The target is a bacterial protein annotated as a large polyvalent protein-associated domain-containing protein, and the binder is a nanobody of 114 residues. Every structure and outcome here is a model's prediction, and none has been checked at the bench.

Target sequence: MTYAKYDELLKKKRTWYKAAQKSFCPILKEDIFFTSKGFRHLLYDGLGHARSRKERMYKVGLLPLVIPVIKSATKIDEYKPPAYSEKLKKMVEFWTLQSVVGKQNTTVTVVLRKIGTGNIHFYSVWKKQDRQKTKKPRD

Starting design: DVQLQESGGGLVQAGGSLRLSCAASGSISSFYVVGWWRQAPGKEREFVARITPEGRTILADSVKGRFTISIDSAENTLALQMNRLKPEDTAVYYCFALDGDLYWGQGTQVTVSS

The predicted pose of the binder on its target:
């Protein structure tokens, strides 16, 4: 992919993200906000280093699956109760949601974050994919 | 393929009203969100309003109290009622629909004269 097409794709995904604004999460009974910090985390790691073009493409490519996960999750896969963040100087709380979404029945994990008394916002996404085999045995 | 067709734009005096309409080729209920953005001359496109199929709305602060967004499920159309229009509302208004992709209409011009 040329860098011109890469830049065009990022702009398109940023516009998609801004158009989404928020999504209601039934399992939390709360709105989940798509904030600038959430989009930035797709492009930069927690230390502020730019992610590679390949990693950015992977992350932004999953954005269309984030809303289906938020809408369809029936349980909280992991909950991290409020803990003080030295970096943010505030209490921070996390939820991890996981659901099978999309036409390929992809297992997608979405991390949500709350900073202080703020709104719950989208923080991170990845897919649970094993090109060689299924990660978990079936019960 | 999703196609969106706006109508209802035009010239109106400040303080007046316009109602924009957007017809969608696909069912509006199949999208995550539908709504409106606008672009004034020399500016970046900006968010105006959006609504989910379930009726949950967001409006930009600049239009709250003046604009109302709605879906007519029977007609499969999206509407934007614009009241107390100001010259600052002059822009091309774009209908949008969001699912895995983002779809735009062709735009309809709204011009508010002082």
């Amino acid at each position: 992919m040329t860098y011109a097409k890469y830049d065009e794709l990022l702009k398109k995904k940023r516009t998609w993200y801004k158009a989404a604004q928020k999504s209601f999460c039934p399992i939390l009974k709360e709105d989940i906000f798509f904030t600038s910090k959430g989009f930035r985390h797709l492009l930069y790691d927690g230390l502020g280093h730019a992610r590679s073009r390949k990693e950015r493409m992977y992350k932004v490519g999953l954005l269309p699956l984030v809303i289906p996960v938020i809408k369809s999750a029936t349980k909280i896969d992991e909950y991290k109760p409020p803990a003080y963040s030295e970096k943010l100087k505030k209490m921070v709380e996390f939820w991890t949601l996981q659901s099978v979404v999309g036409k390929q029945n992809t297992t997608v994990t979405v991390v949500l974050r709350k900073i202080g008394t703020g709104n719950i916002h989208f923080y991170s996404v990845w897919k649970k994919q094993d090109r060689q085999k299924t990660k978990k045995p079936r019960d | 393929d999703v196609q969106l067709q706006e109508s209802g734009g035009g010239l109106v005096q400040a303080g007046g009203s316009l109602r924009l309409s957007c017809a969608a080729s696909g069912s509006i209920s199949s999208f995550y969100v539908v709504g409106w953005w606008r672009q004034a001359p020399g500016k970046e496109r900006e968010f105006v309003a959006r609504i989910t199929p379930e009726g949950r709305t967001i409006l930009a602060d600049s239009v709250k109290g003046r604009f109302t967004i709605s879906i007519d499920s029977a007609e499969n159309t999206l509407a934007l009622q614009m009241n107390r229009l100001k010259p600052e509302d002059t822009a091309v208004y774009y209908c949008f629909a969001l699912d895995g992709d983002l779809y735009w209409g062709q735009g309809t011009q709204v011009t508010v004269s002082s």

Residues are numbered sequentially along each chain, rather than by an antibody scheme. The nanobody sits across two target helices and the neighboring loop and strand. From CDR1, Y32 rests against the target's W16, I67 and P68 and hydrogen-bonds to the backbone of P64. In CDR2, R50 hydrogen-bonds to the backbone of target residues A20 and K22, R56 lies against F24, and I58 touches Q21 and K22. The framework's F47 also meets Q21.

CDR3 follows the helix carrying the target's W16. Its F96 touches A19, L98 covers W16, A19 and A20, and L102 leans on T15 and W16, while the backbone of D99 hydrogen-bonds to W16. Each step below mutates the current lead, the best design so far, and is judged against it.

Step 1 is R50W+I58L, and this variant's engagement with the target likely fades sharply. The model can no longer place the binder with confidence. Tryptophan is poorly suited to reproducing arginine's hydrogen bonds to the backbone of target A20 and K22, and leucine reshapes the surface facing Q21 and K22. The first change looks more disruptive, but this pair cannot separate them. The starting design stays.

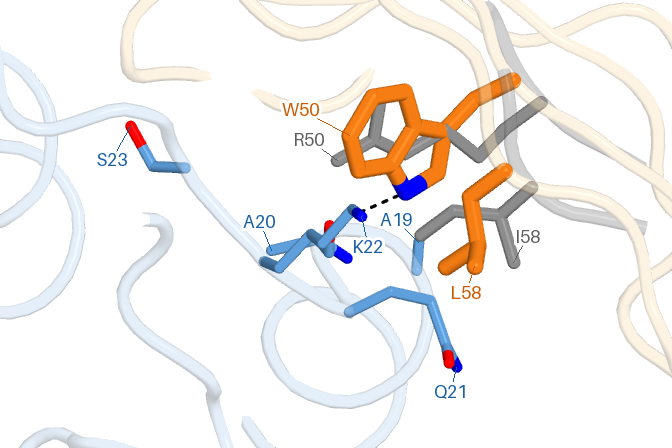
R50W+I58L near target residues A19 to S23, with old side chains in gray, new ones in orange and the target's residues in blue. Here and below, any dashes link polar atoms that lie close in one sampled model; the discussion ignores those that don't recur across predictions.

Step 2 makes D101Y, and the target is predicted to find the nanobody a looser partner. The aspartate only grazes the target's W16, yet with tyrosine there is no dependable binding pose. So faint a contact does not explain the loss, though the bulky ring or the missing negative charge may matter. The mutation is dropped.

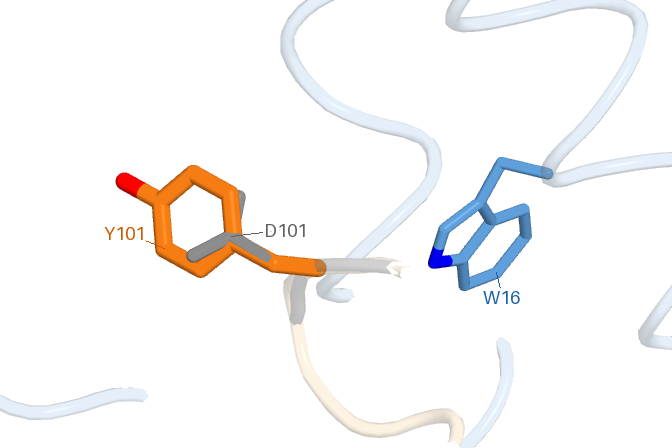
D101Y beside the target's W16.

Step 3 sets I58N+D99E against the current lead, and predicted binding is weaker. Asparagine keeps the contact with the target's K22 but gives up Q21. Glutamate at 99 has no steady contact, so that position's backbone hydrogen bond to W16 is gone. A new salt bridge between the binder's R56 and the target's D31 apparently does not make up the difference, and neither mutation is kept.

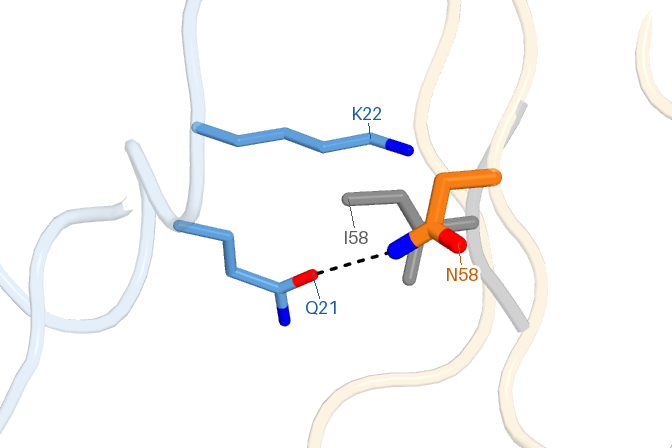
I58N with target residues Q21 and K22.

Step 4 introduces G100I+D101E, and the binder is expected to bind the target better. Glycine barely reached the target's W16 and P64, whereas isoleucine sits against P64 and hydrogen-bonds to W16 through its backbone. A branched hydrocarbon suits the nonpolar face of a proline ring. Glutamate at 101 only skims W16, as aspartate did. The visible gains are at 100, though the pair shares the credit, and both mutations enter the lead.

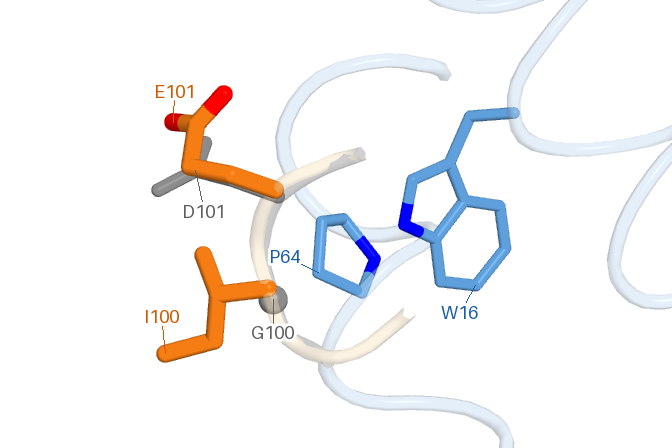
G100I+D101E with target residues W16 and P64.

Step 5 is D99S, and engagement with the target likely intensifies. The backbone hydrogen bond to the target's W16 is there before and after, so the contacts do not explain the gain. Perhaps a small, uncharged side chain sits more comfortably in this loop than an acidic one. S99 is carried forward.

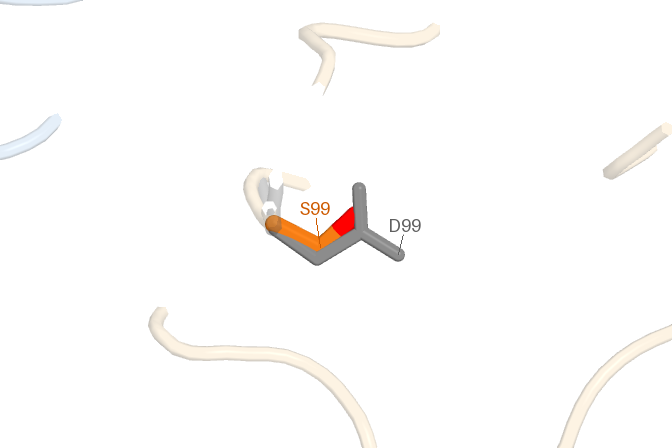
D99S, with no target residue close enough to be drawn.

With Y32L in step 6, the target is expected to find the binder a much looser partner. Tyrosine offers a broad ring to the target's W16, I67 and P68, along with a hydrogen bond to the backbone of P64. Leucine is still hydrophobic, but it is shorter and has no hydroxyl, and the model finds no convincing placement. The shape and polar tip of tyrosine may both count, and Y32 stays.

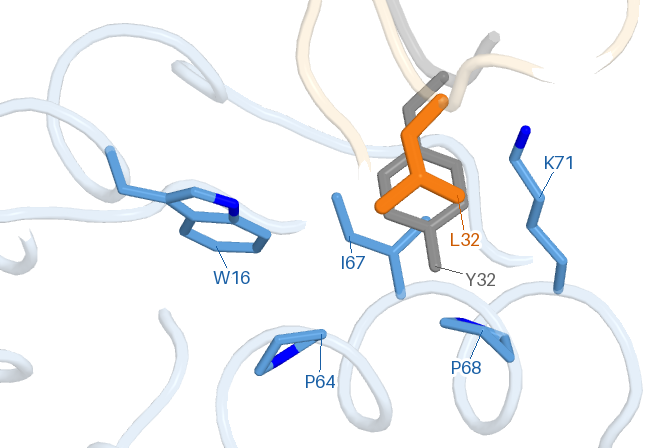
Y32L among target residues W16, P64, I67, P68 and K71.

Step 7 compares L102P with the current lead, and modelled binding is far weaker. In the lead, this leucine lies along the target's T15, W16 and A19. With proline, the pose becomes uncertain. Proline both shortens the hydrophobic reach and constrains the backbone, either of which could unsettle CDR3. The leucine is retained.

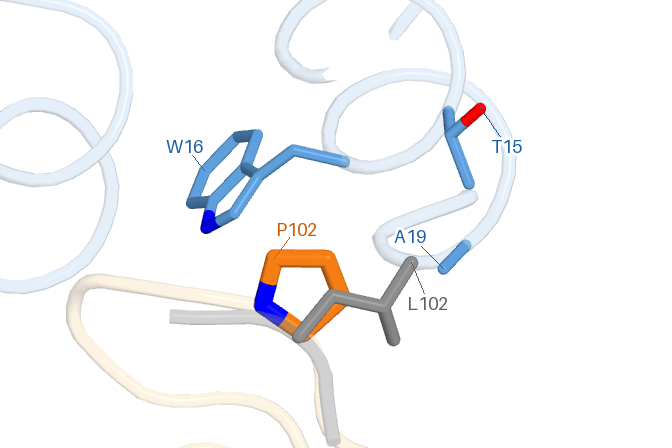
L102P next to target residues T15, W16 and A19.

Step 8 makes Y32T+R56L, and the binder is predicted to bind much worse, with no reliable pose. Threonine has a hydroxyl, but on a side chain probably too short to span the target's W16, I67 and P68 or reach P64. Leucine meanwhile replaces the long arginine that lay against F24. Either loss could contribute, and the pair is discarded.

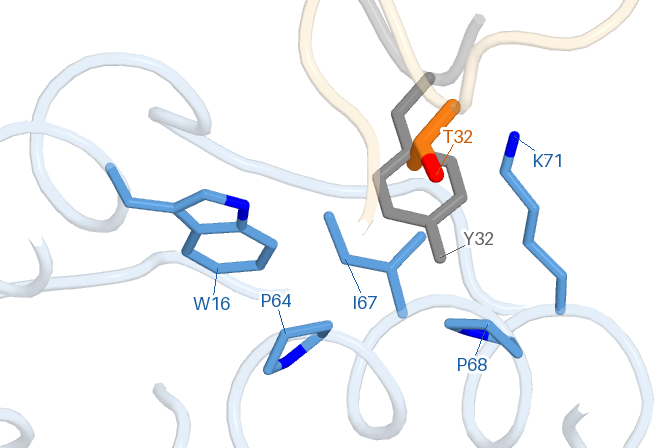
Y32T with target residues W16, P64, I67, P68 and K71.

Step 9 is E54L+L98V, and this variant's hold on the target likely fades a great deal. The binder's E54 only brushes the target's K71, but leucine removes a complementary charge there. Valine at 98 has less reach than the leucine covering W16, A19 and A20. The model cannot settle on a pose or tell us which change matters more, so the lead stands.

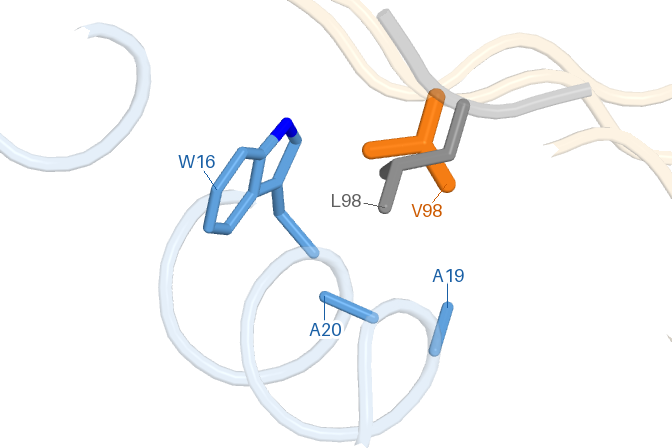
L98V facing target residues W16, A19 and A20.

If Y32A+R56K is built in, as in step 10, the target should find a far looser partner, by the model's estimate. Alanine strips away the ring and hydroxyl that met the target's W16, P64, I67 and P68. Lysine keeps the charge at 56 but lacks arginine's flat end group, which can suit a ring like the target's F24. No trustworthy pose emerges, and both mutations are set aside.

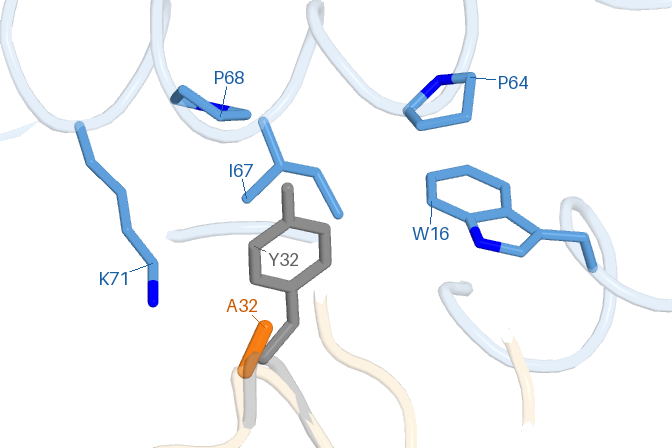
Y32A, laid onto the earlier design's pose, with target residues W16, P64, I67, P68 and K71.

Step 11 weighs L98S against the current lead, and predicted binding is much weaker. The target's W16, A19 and A20 form a nonpolar patch that leucine covers and a small, polar serine presumably cannot. The binder loses its well-defined placement. Because this mutation comes alone, it shows directly that the model depends on position 98, and L98 remains.

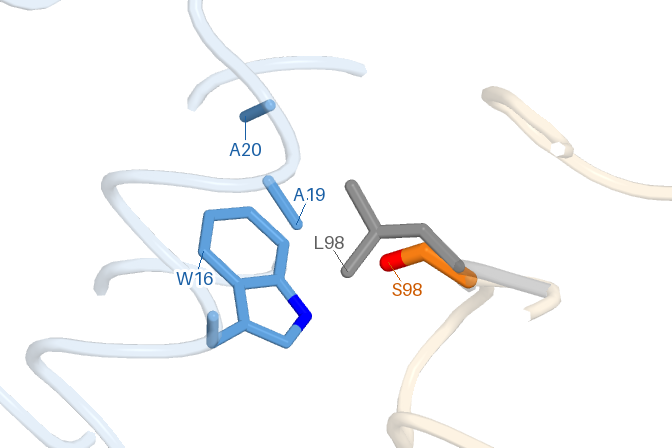
L98S, laid onto the earlier design's pose, with target residues W16, A19 and A20.

Step 12 brings Y32F+R50V, and the binder is computed to bind far worse. Phenylalanine preserves the ring but lacks the hydroxyl for bonding to the target's P64. Valine's side chain cannot supply arginine's hydrogen bonds to the backbone of A20 and K22. The pose is again unresolved and the pair is dropped, leaving open whether phenylalanine alone would be tolerated.

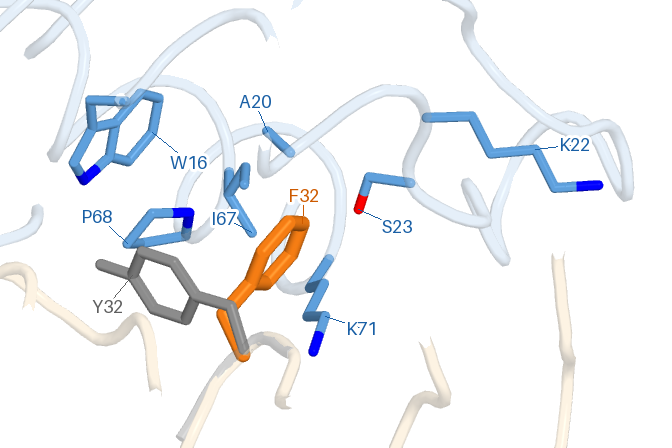
Y32F, laid onto the earlier design's pose, with target residues including W16, I67, P68 and K71.

Step 13 is S29L+I58D, and engagement with the target likely intensifies greatly. Position 29 makes no lasting contact as either serine or leucine. At 58, aspartate trades isoleucine's packing against the target's Q21 and K22 for a salt bridge with K22, something the neutral asparagine of step 3 could not form.

New bonds appear elsewhere too. The binder's R50 hydrogen-bonds to Q21, the backbone of Y32 bonds to K71, and E101, introduced in step 4, forms a salt bridge with K12. Charge pairing at 58 is the most plausible driver, although an indirect role for L29 cannot be excluded. Both mutations join the lead.

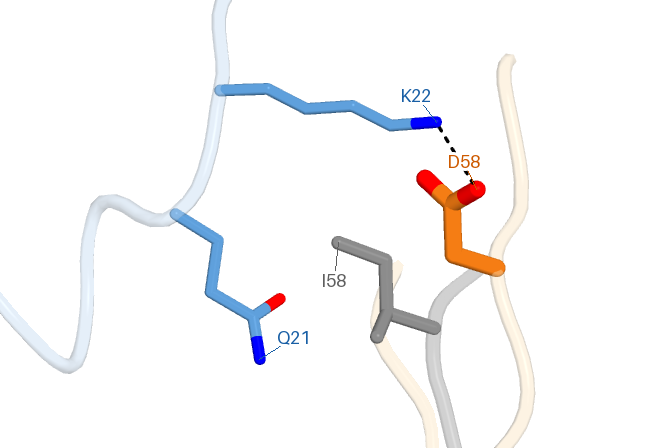
I58D with target residues Q21 and K22.

With L98S+I100L in step 14, the target is predicted to find the binder a much looser partner, and the model offers no firm pose. Serine again removes the leucine covering the target's W16, A19 and A20, while leucine at 100 changes the branching that meets P64. L98S was already very costly alone, so this says little about I100L. Neither is adopted.

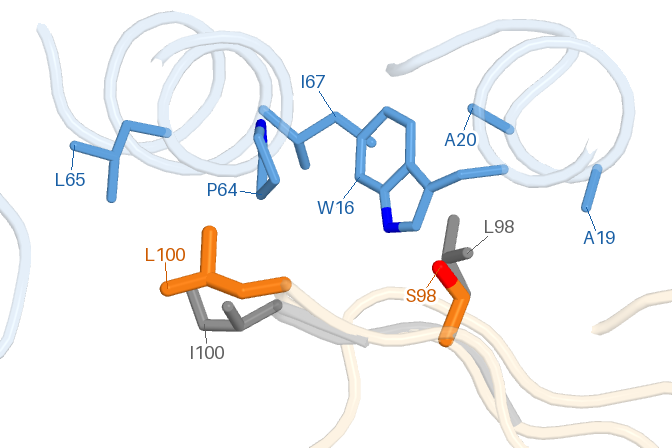
L98S+I100L, laid onto the earlier design's pose, with target residues W16, A19, A20, P64, L65 and I67.

Step 15 pits Y32K+I100S against the current lead, and expected binding is far weaker. Lysine puts a positive charge where tyrosine met the target's nonpolar W16, I67 and P68, close to the like-charged K71. Serine removes the hydrocarbon resting on P64. Both changes plausibly weaken the same hydrophobic region, and the binder's placement becomes unreliable. The lead is unchanged.

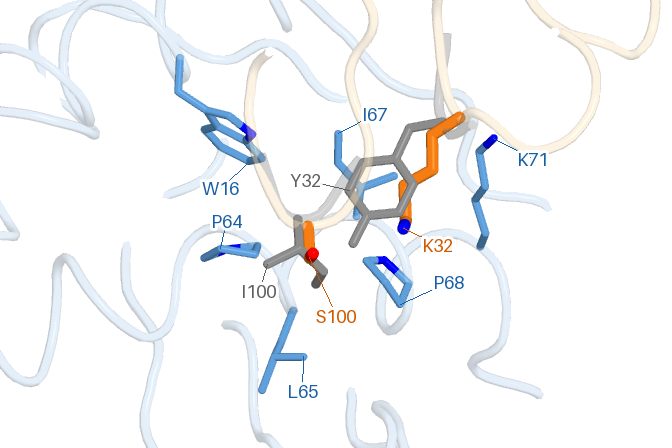
Y32K+I100S with target residues W16, P64, L65, I67, P68 and K71.

The best design overall is the one from step 13, carrying S29L+I58D+D99S+G100I+D101E. It is predicted to bind far better than the start, and its interface is modelled with confidence.

Final design: DVQLQESGGGLVQAGGSLRLSCAASGSILSFYVVGWWRQAPGKEREFVARITPEGRTDLADSVKGRFTISIDSAENTLALQMNRLKPEDTAVYYCFALSIELYWGQGTQVTVSS

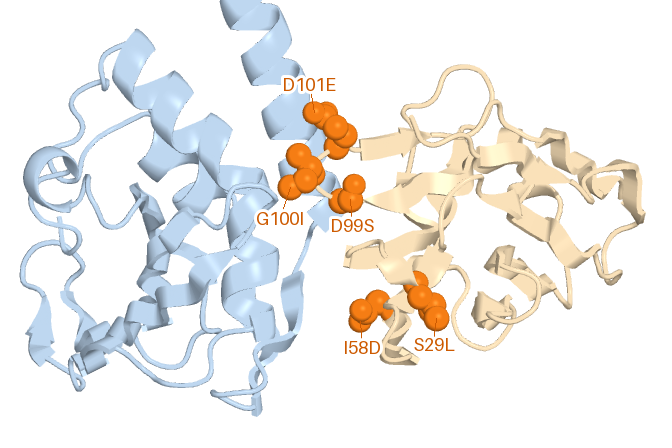
The whole final complex, with the target in pale blue, the binder in pale orange and the side chains that differ from the start as orange spheres.

The predictions favor a binder that covers the nonpolar surface around the target's W16 and meets the surrounding lysines with acidic side chains. The center wants tyrosine at binder position 32, leucines at 98 and 102, and a hydrophobic residue such as isoleucine at 100, against the target's P64. Small, neutral serine is preferred to aspartate at 99, where the backbone makes the contact.

At the edges, the favored design pairs its D58 with the target's K22, E101 with K12 and E54 with K71. It keeps R50 for hydrogen bonds to A20, Q21 and K22, R56 against F24, and F47 against Q21. Support for these edge residues is less direct, since it comes from paired mutations or contacts alone.

The clearest things to avoid, each predicted to hurt on its own, are leucine at 32, serine at 98, tyrosine at 101 and proline at 102. More broadly, every variant that gives up Y32, R50, R56 or L98 fares far worse in the model.